The starting design is a 91-residue helical minibinder set against a Gp15 family bacteriophage protein from Mycoplasmopsis.

Starting design: DEIIKIIKEAIKELKKGSSIDALADVVNKAFLFIVENGLFDDFDDDDDDSLFKLILETLQEKRSPKKDPKKIKKIVPKVVKLLKKLIKKLQ

Target: MPLLIDYIQDLDLIVSAFKAQYNISPDMILKLKGKEFIAYLSALSDDTLLSKVITARSLDDSQLSDGYKELKKRFKLNLRANENSASSALVSFAKAMGRKGL

In silico complex, binder last:
């Protein structure tokens, strides 16, 4: 399953979206309860840069305008990082979390 | 449950010592799982540290040009605590 968002790598996009849509500063984001954070994140408009980037990641390049291709390239997630350096336990963890193993 | 076993093995590995890159990946993957499975309501408020603060703290250290082993040591128990909470929720 493709990863559409990484809350570490995309944090700047998230902060920007919250400021643009809700006028919430980074300091205020830190004070949100997790439930509030998820509610705000879920209600983000398709107009935010974060939403556009997620859309670009969800589609094949054949479905994307040149502008959206550039967004996908510019905000490409670094997904590899640690497979050959990490123990098998951490690799198994990453796979289990990404596959909805419920 | 097999997921709980996998999480427990990850906790053991993190306690041995981990790079900030490994910690960041674990935090992100746990957060994605929590969001996708509707579990976030139960992680909200019993901690001094919100889940979002852990994400920010980890990102700040990952982006730092000079890695601070003392800060990395402080992040590890917070990540372990997150994973233990996840285990409780899945039981």
């Amino acid at each position: 399953m493709p990863l559409l968002i990484d809350y570490i790598q995309d944090l700047d996009l998230i902060v920007s979206a919250f400021k643009a849509q809700y006028n919430i500063s980074p300091d205020m984001i830190l004070k949100l309860k997790g439930k509030e954070f998820i509610a705000y994140l879920s209600a983000l408009s398709d107009d935010t840069l974060l939403s556009k980037v997620i859309t670009a990641r969800s589609l094949d390049d054949s479905q994307l305008s040149d502008g959206y291709k550039e967004l996908k390239k510019r905000f490409k997630l670094n997904l590899r990082a640690n497979e050959n350096s990490a123990s098998s336990a951490l690799v198994s963890f990453a796979k289990a979390m990404g596959r909805k193993g419920l | 449950d097999e997921i709980i076993k996998i999480i427990k093995e990850a906790i053991k590995e993190l306690k041995k010592g981990s790079s900030i890159d490994a910690l960041a990946d674990v935090v992100n993957k746990a957060f994605l799982f929590i969001v996708e499975n509707g579990l976030f309501d139960d992680f909200d408020d019993d901690d001094d540290d919100s889940l979002f603060k852990l994400i920010l703290e980890t990102l700040q250290e990952k982006r730092s040009p000079k890695k601070d082993p003392k800060k990395i040591k402080k992040i590890v128990p917070k990540v372990v605590k997150l994973l233990k909470k996840l285990i409780k929720k899945l039981q």

Binder helices 1, 2 and 4 gather around target F93 and M97. Helices 2 and 3 cover a second hydrophobic surface that includes target Y7, I8, L11 and F37, while the loop between them lies along target K33, G34 and K35. All structures and outcomes here come from computation, with nothing measured by experiment. Each mutant is made from, and compared with, the incumbent: the best design so far.

Does F52→H + L90→A outperform the starting design at binding?

Prediction: No, it underperforms and has no reliable pose. Binder F52 rests against target L11, I29, L30 and F37, whereas binder L90 makes no lasting contact. Polar histidine may suit that greasy patch poorly, though neither substitution is tested alone.

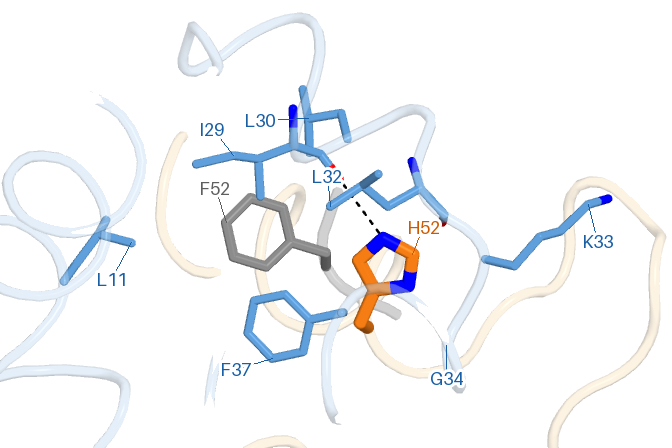
F52→H beside target L11, I29, L30 and F37, with the old side chain gray, the new one orange and target residues blue. Each close-up shows one of several predicted models, with close polar atoms joined by dashes; the text counts only contacts that most of the models share.

Is D25→G + V26→A + A30→E + L56→F an upgrade for binding?

Prediction: No, it is a large downgrade, with no dependable placement. Binder V26 originally meets target F93, and binder L56 meets target L11 and L30. Glycine may loosen helix 2, and glutamate brings charge near target F93 and M97, but the blame cannot be apportioned.

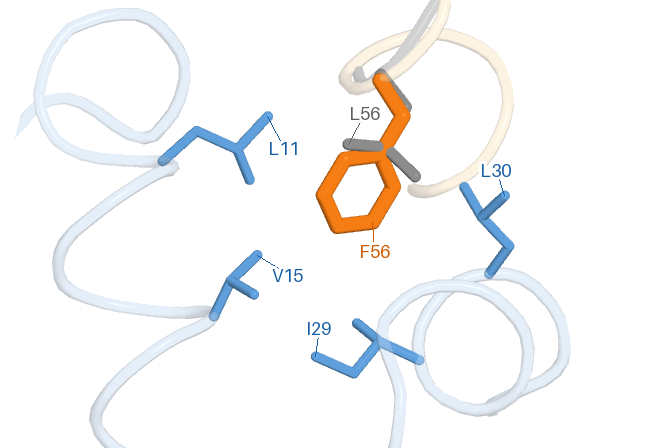
L56→F beside target L11, V15, I29 and L30.

How does D21→E + F52→M bind compared with the incumbent?

Prediction: About equally well, so it is not kept. Methionine retains only target F37 from the phenylalanine's partners, and binder position 21 stays peripheral. A new salt bridge from binder D47 to target K33 may offset the lost packing.

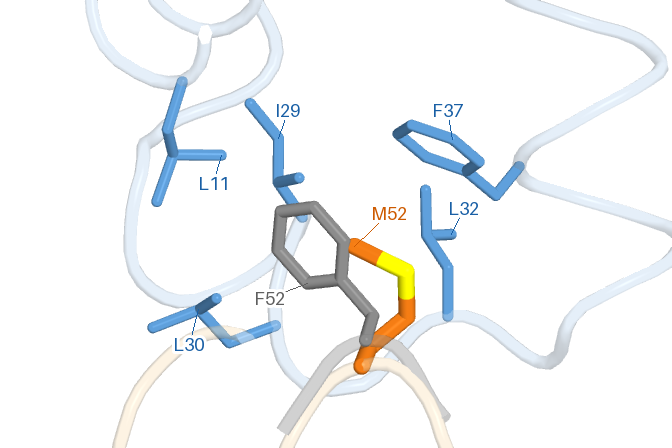
F52→M beside target L11, I29, L30 and F37.

What does F33→V + D44→P do to affinity?

Prediction: It reduces it sharply, leaving the pose uncertain. Binder F33 leans on target M97, and binder D44 hydrogen-bonds to the backbone of target G34 and K35. Valine's shorter reach or proline's constraint on the loop could be responsible.

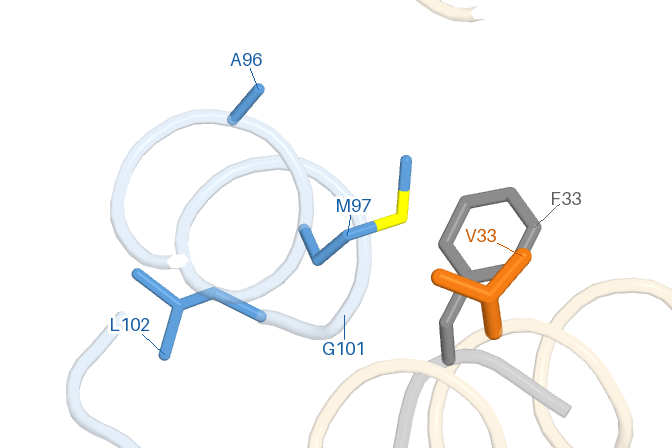
F33→V beside target A96, M97 and G101.

How does I7→A + A30→I + E36→Y compare with the incumbent in affinity?

Prediction: It falls far short, and no convincing complex emerges. Alanine removes much of the side chain that binder I7 lays against target F93 and M97, while isoleucine at position 30 may crowd the same spot. Binder E36 only grazes target K100.

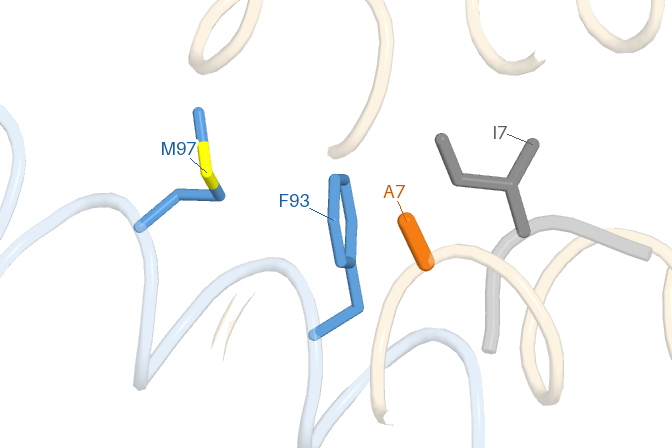
I7→A beside target F93 and M97.

Does V26→E + N28→L + I55→F outperform the incumbent?

Prediction: No, it underperforms badly, without a settled pose. Several causes are plausible. Glutamate puts charge beside target F93, leucine cannot supply binder N28's side-chain hydrogen bonding to target D6 and the Y7 backbone, and phenylalanine adds bulk against target Y7 and I8.

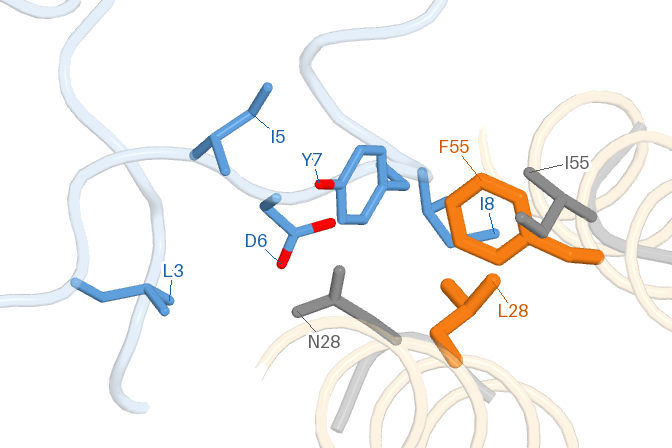
N28→L + I55→F, laid onto the earlier design's pose, beside target D6, Y7 and I8.

Is L14→F an upgrade?

Prediction: No, this single substitution is a large downgrade. Binder L14 sits against target L90, and the mutant cannot be placed reliably. The likely explanation is that a rigid ring does not fit the space leucine occupies.

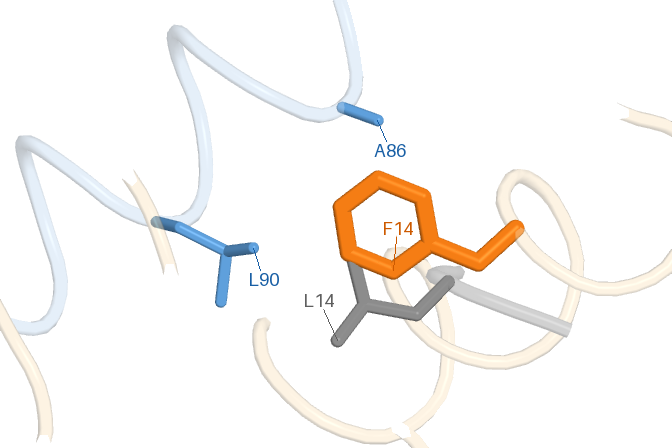
L14→F beside target A86 and L90.

How does N37→S + R63→N bind relative to the incumbent?

Prediction: More weakly, in an uncertain orientation. Binder N37 has no consistent partner, but binder R63 forms a salt bridge with target D12. Short, neutral asparagine cannot replace that pairing, which may explain the loss.

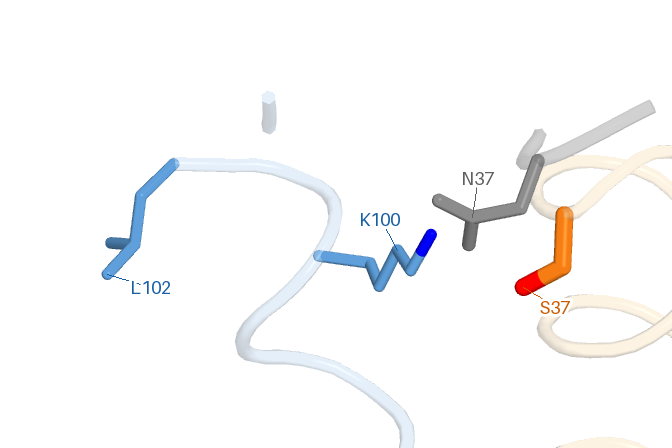
N37→S beside target K100 and L102.

What does F31→M do to affinity?

Prediction: It raises it, and this mutant becomes the incumbent. Binder F31 touches target Y7, F37 and I38, whereas methionine keeps only Y7. Binder V27 now reaches target I8 and binder I34 reaches target I38, although binder N28 loses its hydrogen bond to target D6. A slimmer, flexible side chain may let helix 2 settle more comfortably.

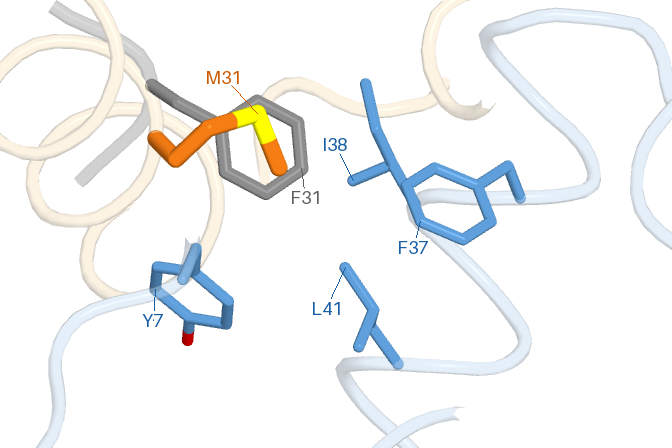
F31→M beside target Y7, F37 and I38.

How does L32→H + F33→H compare with the incumbent in affinity?

Prediction: It comes out ahead, and both histidines are carried forward. Binder H32 keeps the contact with target Y7 and adds a hydrogen bond to the backbone of target I5. Binder H33 stays against target M97 and bonds to its backbone. The bond from binder N28 to target D6 also returns. Histidine seems suited to these sites because its ring can both pack and satisfy backbone polar groups.

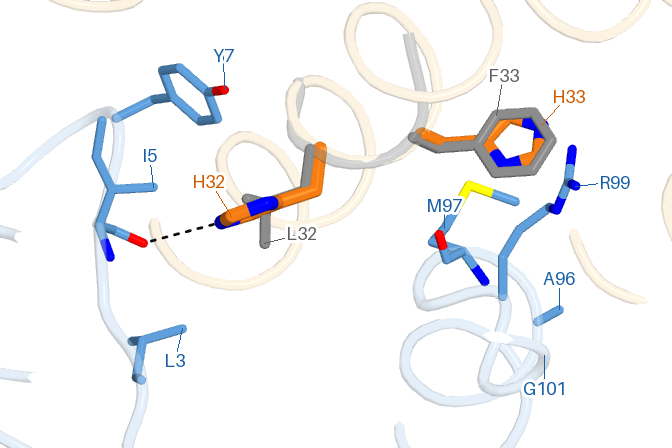
L32→H + F33→H beside target I5, Y7 and M97.

Does F40→L + D45→E + F52→P outperform the incumbent?

Prediction: Yes, and all three substitutions are kept. Binder L40 retains target I38 and picks up G34 and K35. Binder E45 keeps the bond to the target G34 backbone and adds contact with K33. Proline gives up target L11, V15, I29 and L30, resting on K33 and F37, while binder D41 gains a salt bridge to target K35. Proline is often tolerated near a helix's start, and a better-seated loop may outweigh the lost packing.

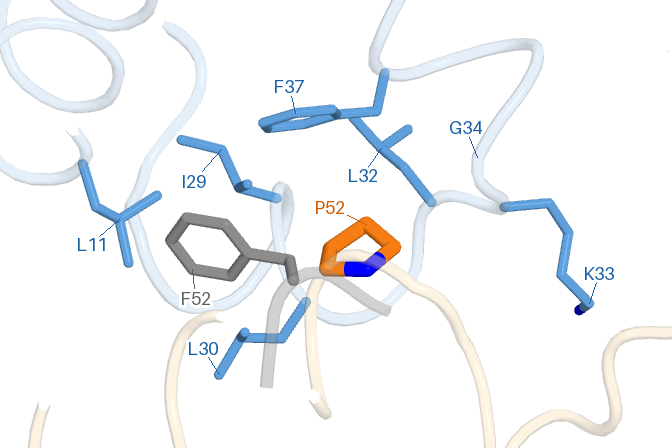
F52→P beside target I29, L30, K33 and F37.

Is E36→A an upgrade?

Prediction: No, it is a sideways move, and the incumbent stays. Binder E36 merely brushes target K100 and alanine has no regular partner, so this charge appears to contribute little.

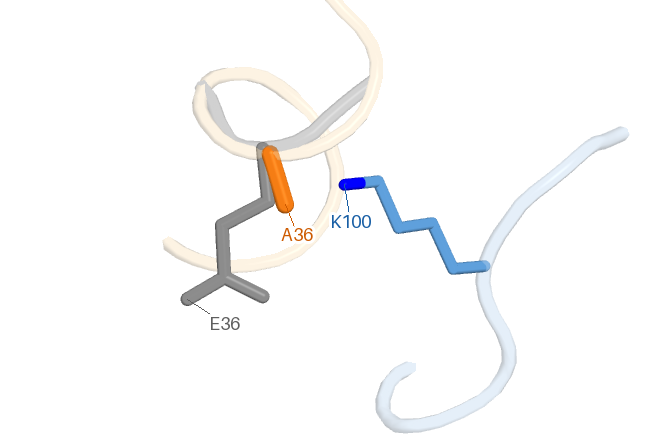
E36→A beside target K100.

How does K29→R + S50→T + L51→M + L56→F bind compared with the incumbent?

Prediction: More tightly, making it the new incumbent. Binder F56 keeps target L11 and L30 and extends to P26 and I29, and binder T50 rests more fully on target K33. Binder R29 still meets target A94 and M97, and binder M51 still meets target G34. Fuller hydrophobic coverage may help, though no substitution is isolated. L56→F also appears in an earlier losing mutant, so a group's failure need not condemn each member.

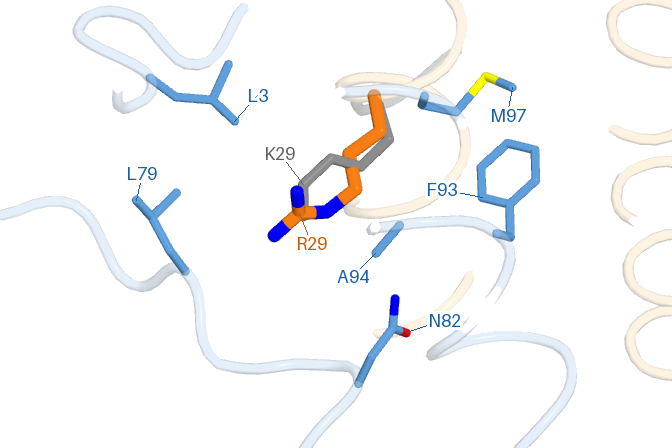
K29→R beside target F93, A94 and M97.

What does I3→M + H32→F + R63→M do to affinity?

Prediction: It reduces it greatly. Binder F32 keeps only target L3, losing Y7 and the I5 backbone bond, and binder M63 gives up the salt bridge to target D12. Binder M3 adds contact with target A96, apparently too little to repay those losses.

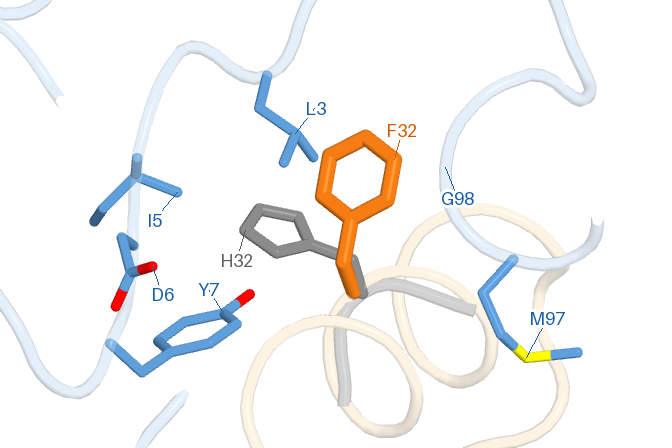
H32→F beside target L3, I5 and Y7.

How does V26→A + L59→K compare with the incumbent in affinity?

Prediction: It falls short. Alanine nearly loses touch with target F93. Binder K59 keeps target I8 and L11 and bonds to the I8 and Q9 backbone, but binder H33 and E45 lose their bonds to the target backbone. New hydrogen bonds at one site seem not to cover the costs elsewhere.

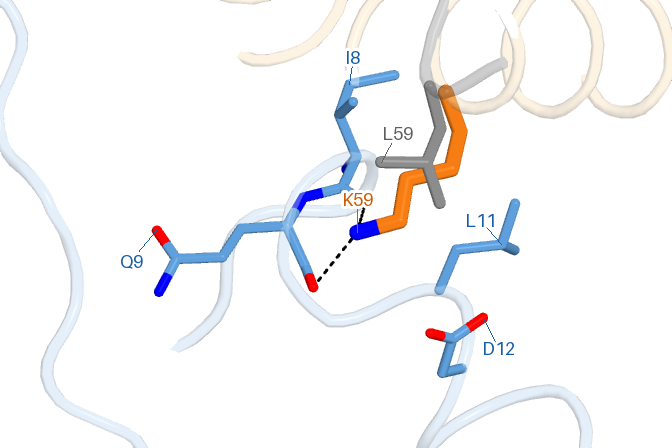
L59→K beside target I8, Q9 and L11.

Does A10→L + E45→H + K53→I outperform the incumbent?

Prediction: No, it underperforms by a wide margin. Binder H45 loses the hold on target K33 and G34, while position 53 still touches target L30. Binder L10 adds target A89 to F93, but binder I3 and I7 leave target M97, suggesting that the extra bulk displaces helix 1.

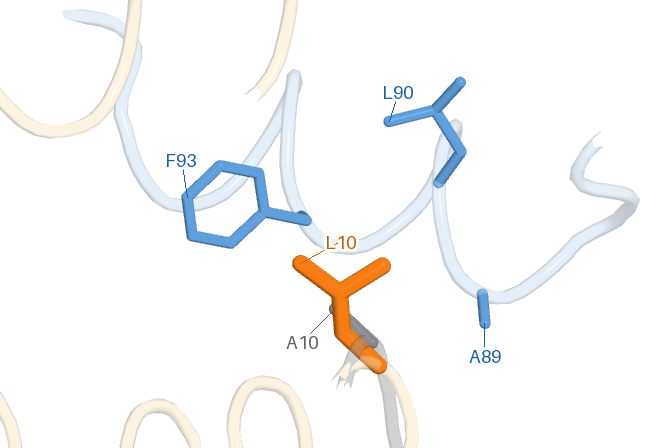
A10→L beside target A89, L90 and F93.

The best design overall carries F31→M, L32→H + F33→H, F40→L + D45→E + F52→P, and K29→R + S50→T + L51→M + L56→F. It is predicted to bind far better than the start, with a confidently modelled interface.

Final design: DEIIKIIKEAIKELKKGSSIDALADVVNRAMHHIVENGLLDDFDEDDDDTMPKLIFETLQEKRSPKKDPKKIKKIVPKVVKLLKKLIKKLQ

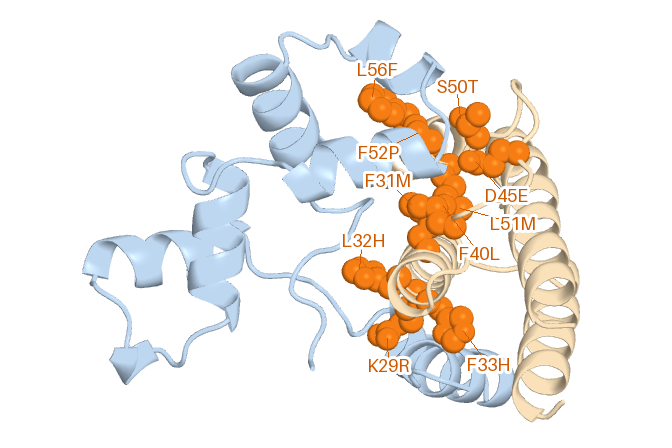
The whole final complex, with the target pale blue, the binder pale orange and side chains that differ from the start as orange spheres.

The predictions favor closely fitted hydrophobic side chains on both target surfaces. Around target L90, F93 and M97, that means binder I7, L14 and V26, with small residues at 10 and 30. Across target Y7, I8, L11, I29, L30 and F37, it means flexible methionine at binder 31, aliphatic I55 and L59, and F56 alongside P52. Position 52 need not be aromatic.

They also favor polar anchors around this packing: binder N28, H32, H33 and E45 bonding to the target backbone, and salt bridges from binder D41, D47 and R63 to target K35, K33 and D12, respectively.

They disfavor phenylalanine at binder 14 and 31. On the weaker evidence of combined substitutions, they also disfavor shrinking binder I7 or V26, adding bulk or charge at 10, 26 or 30, and removing the polar anchors at 28, 32, 45 or 63.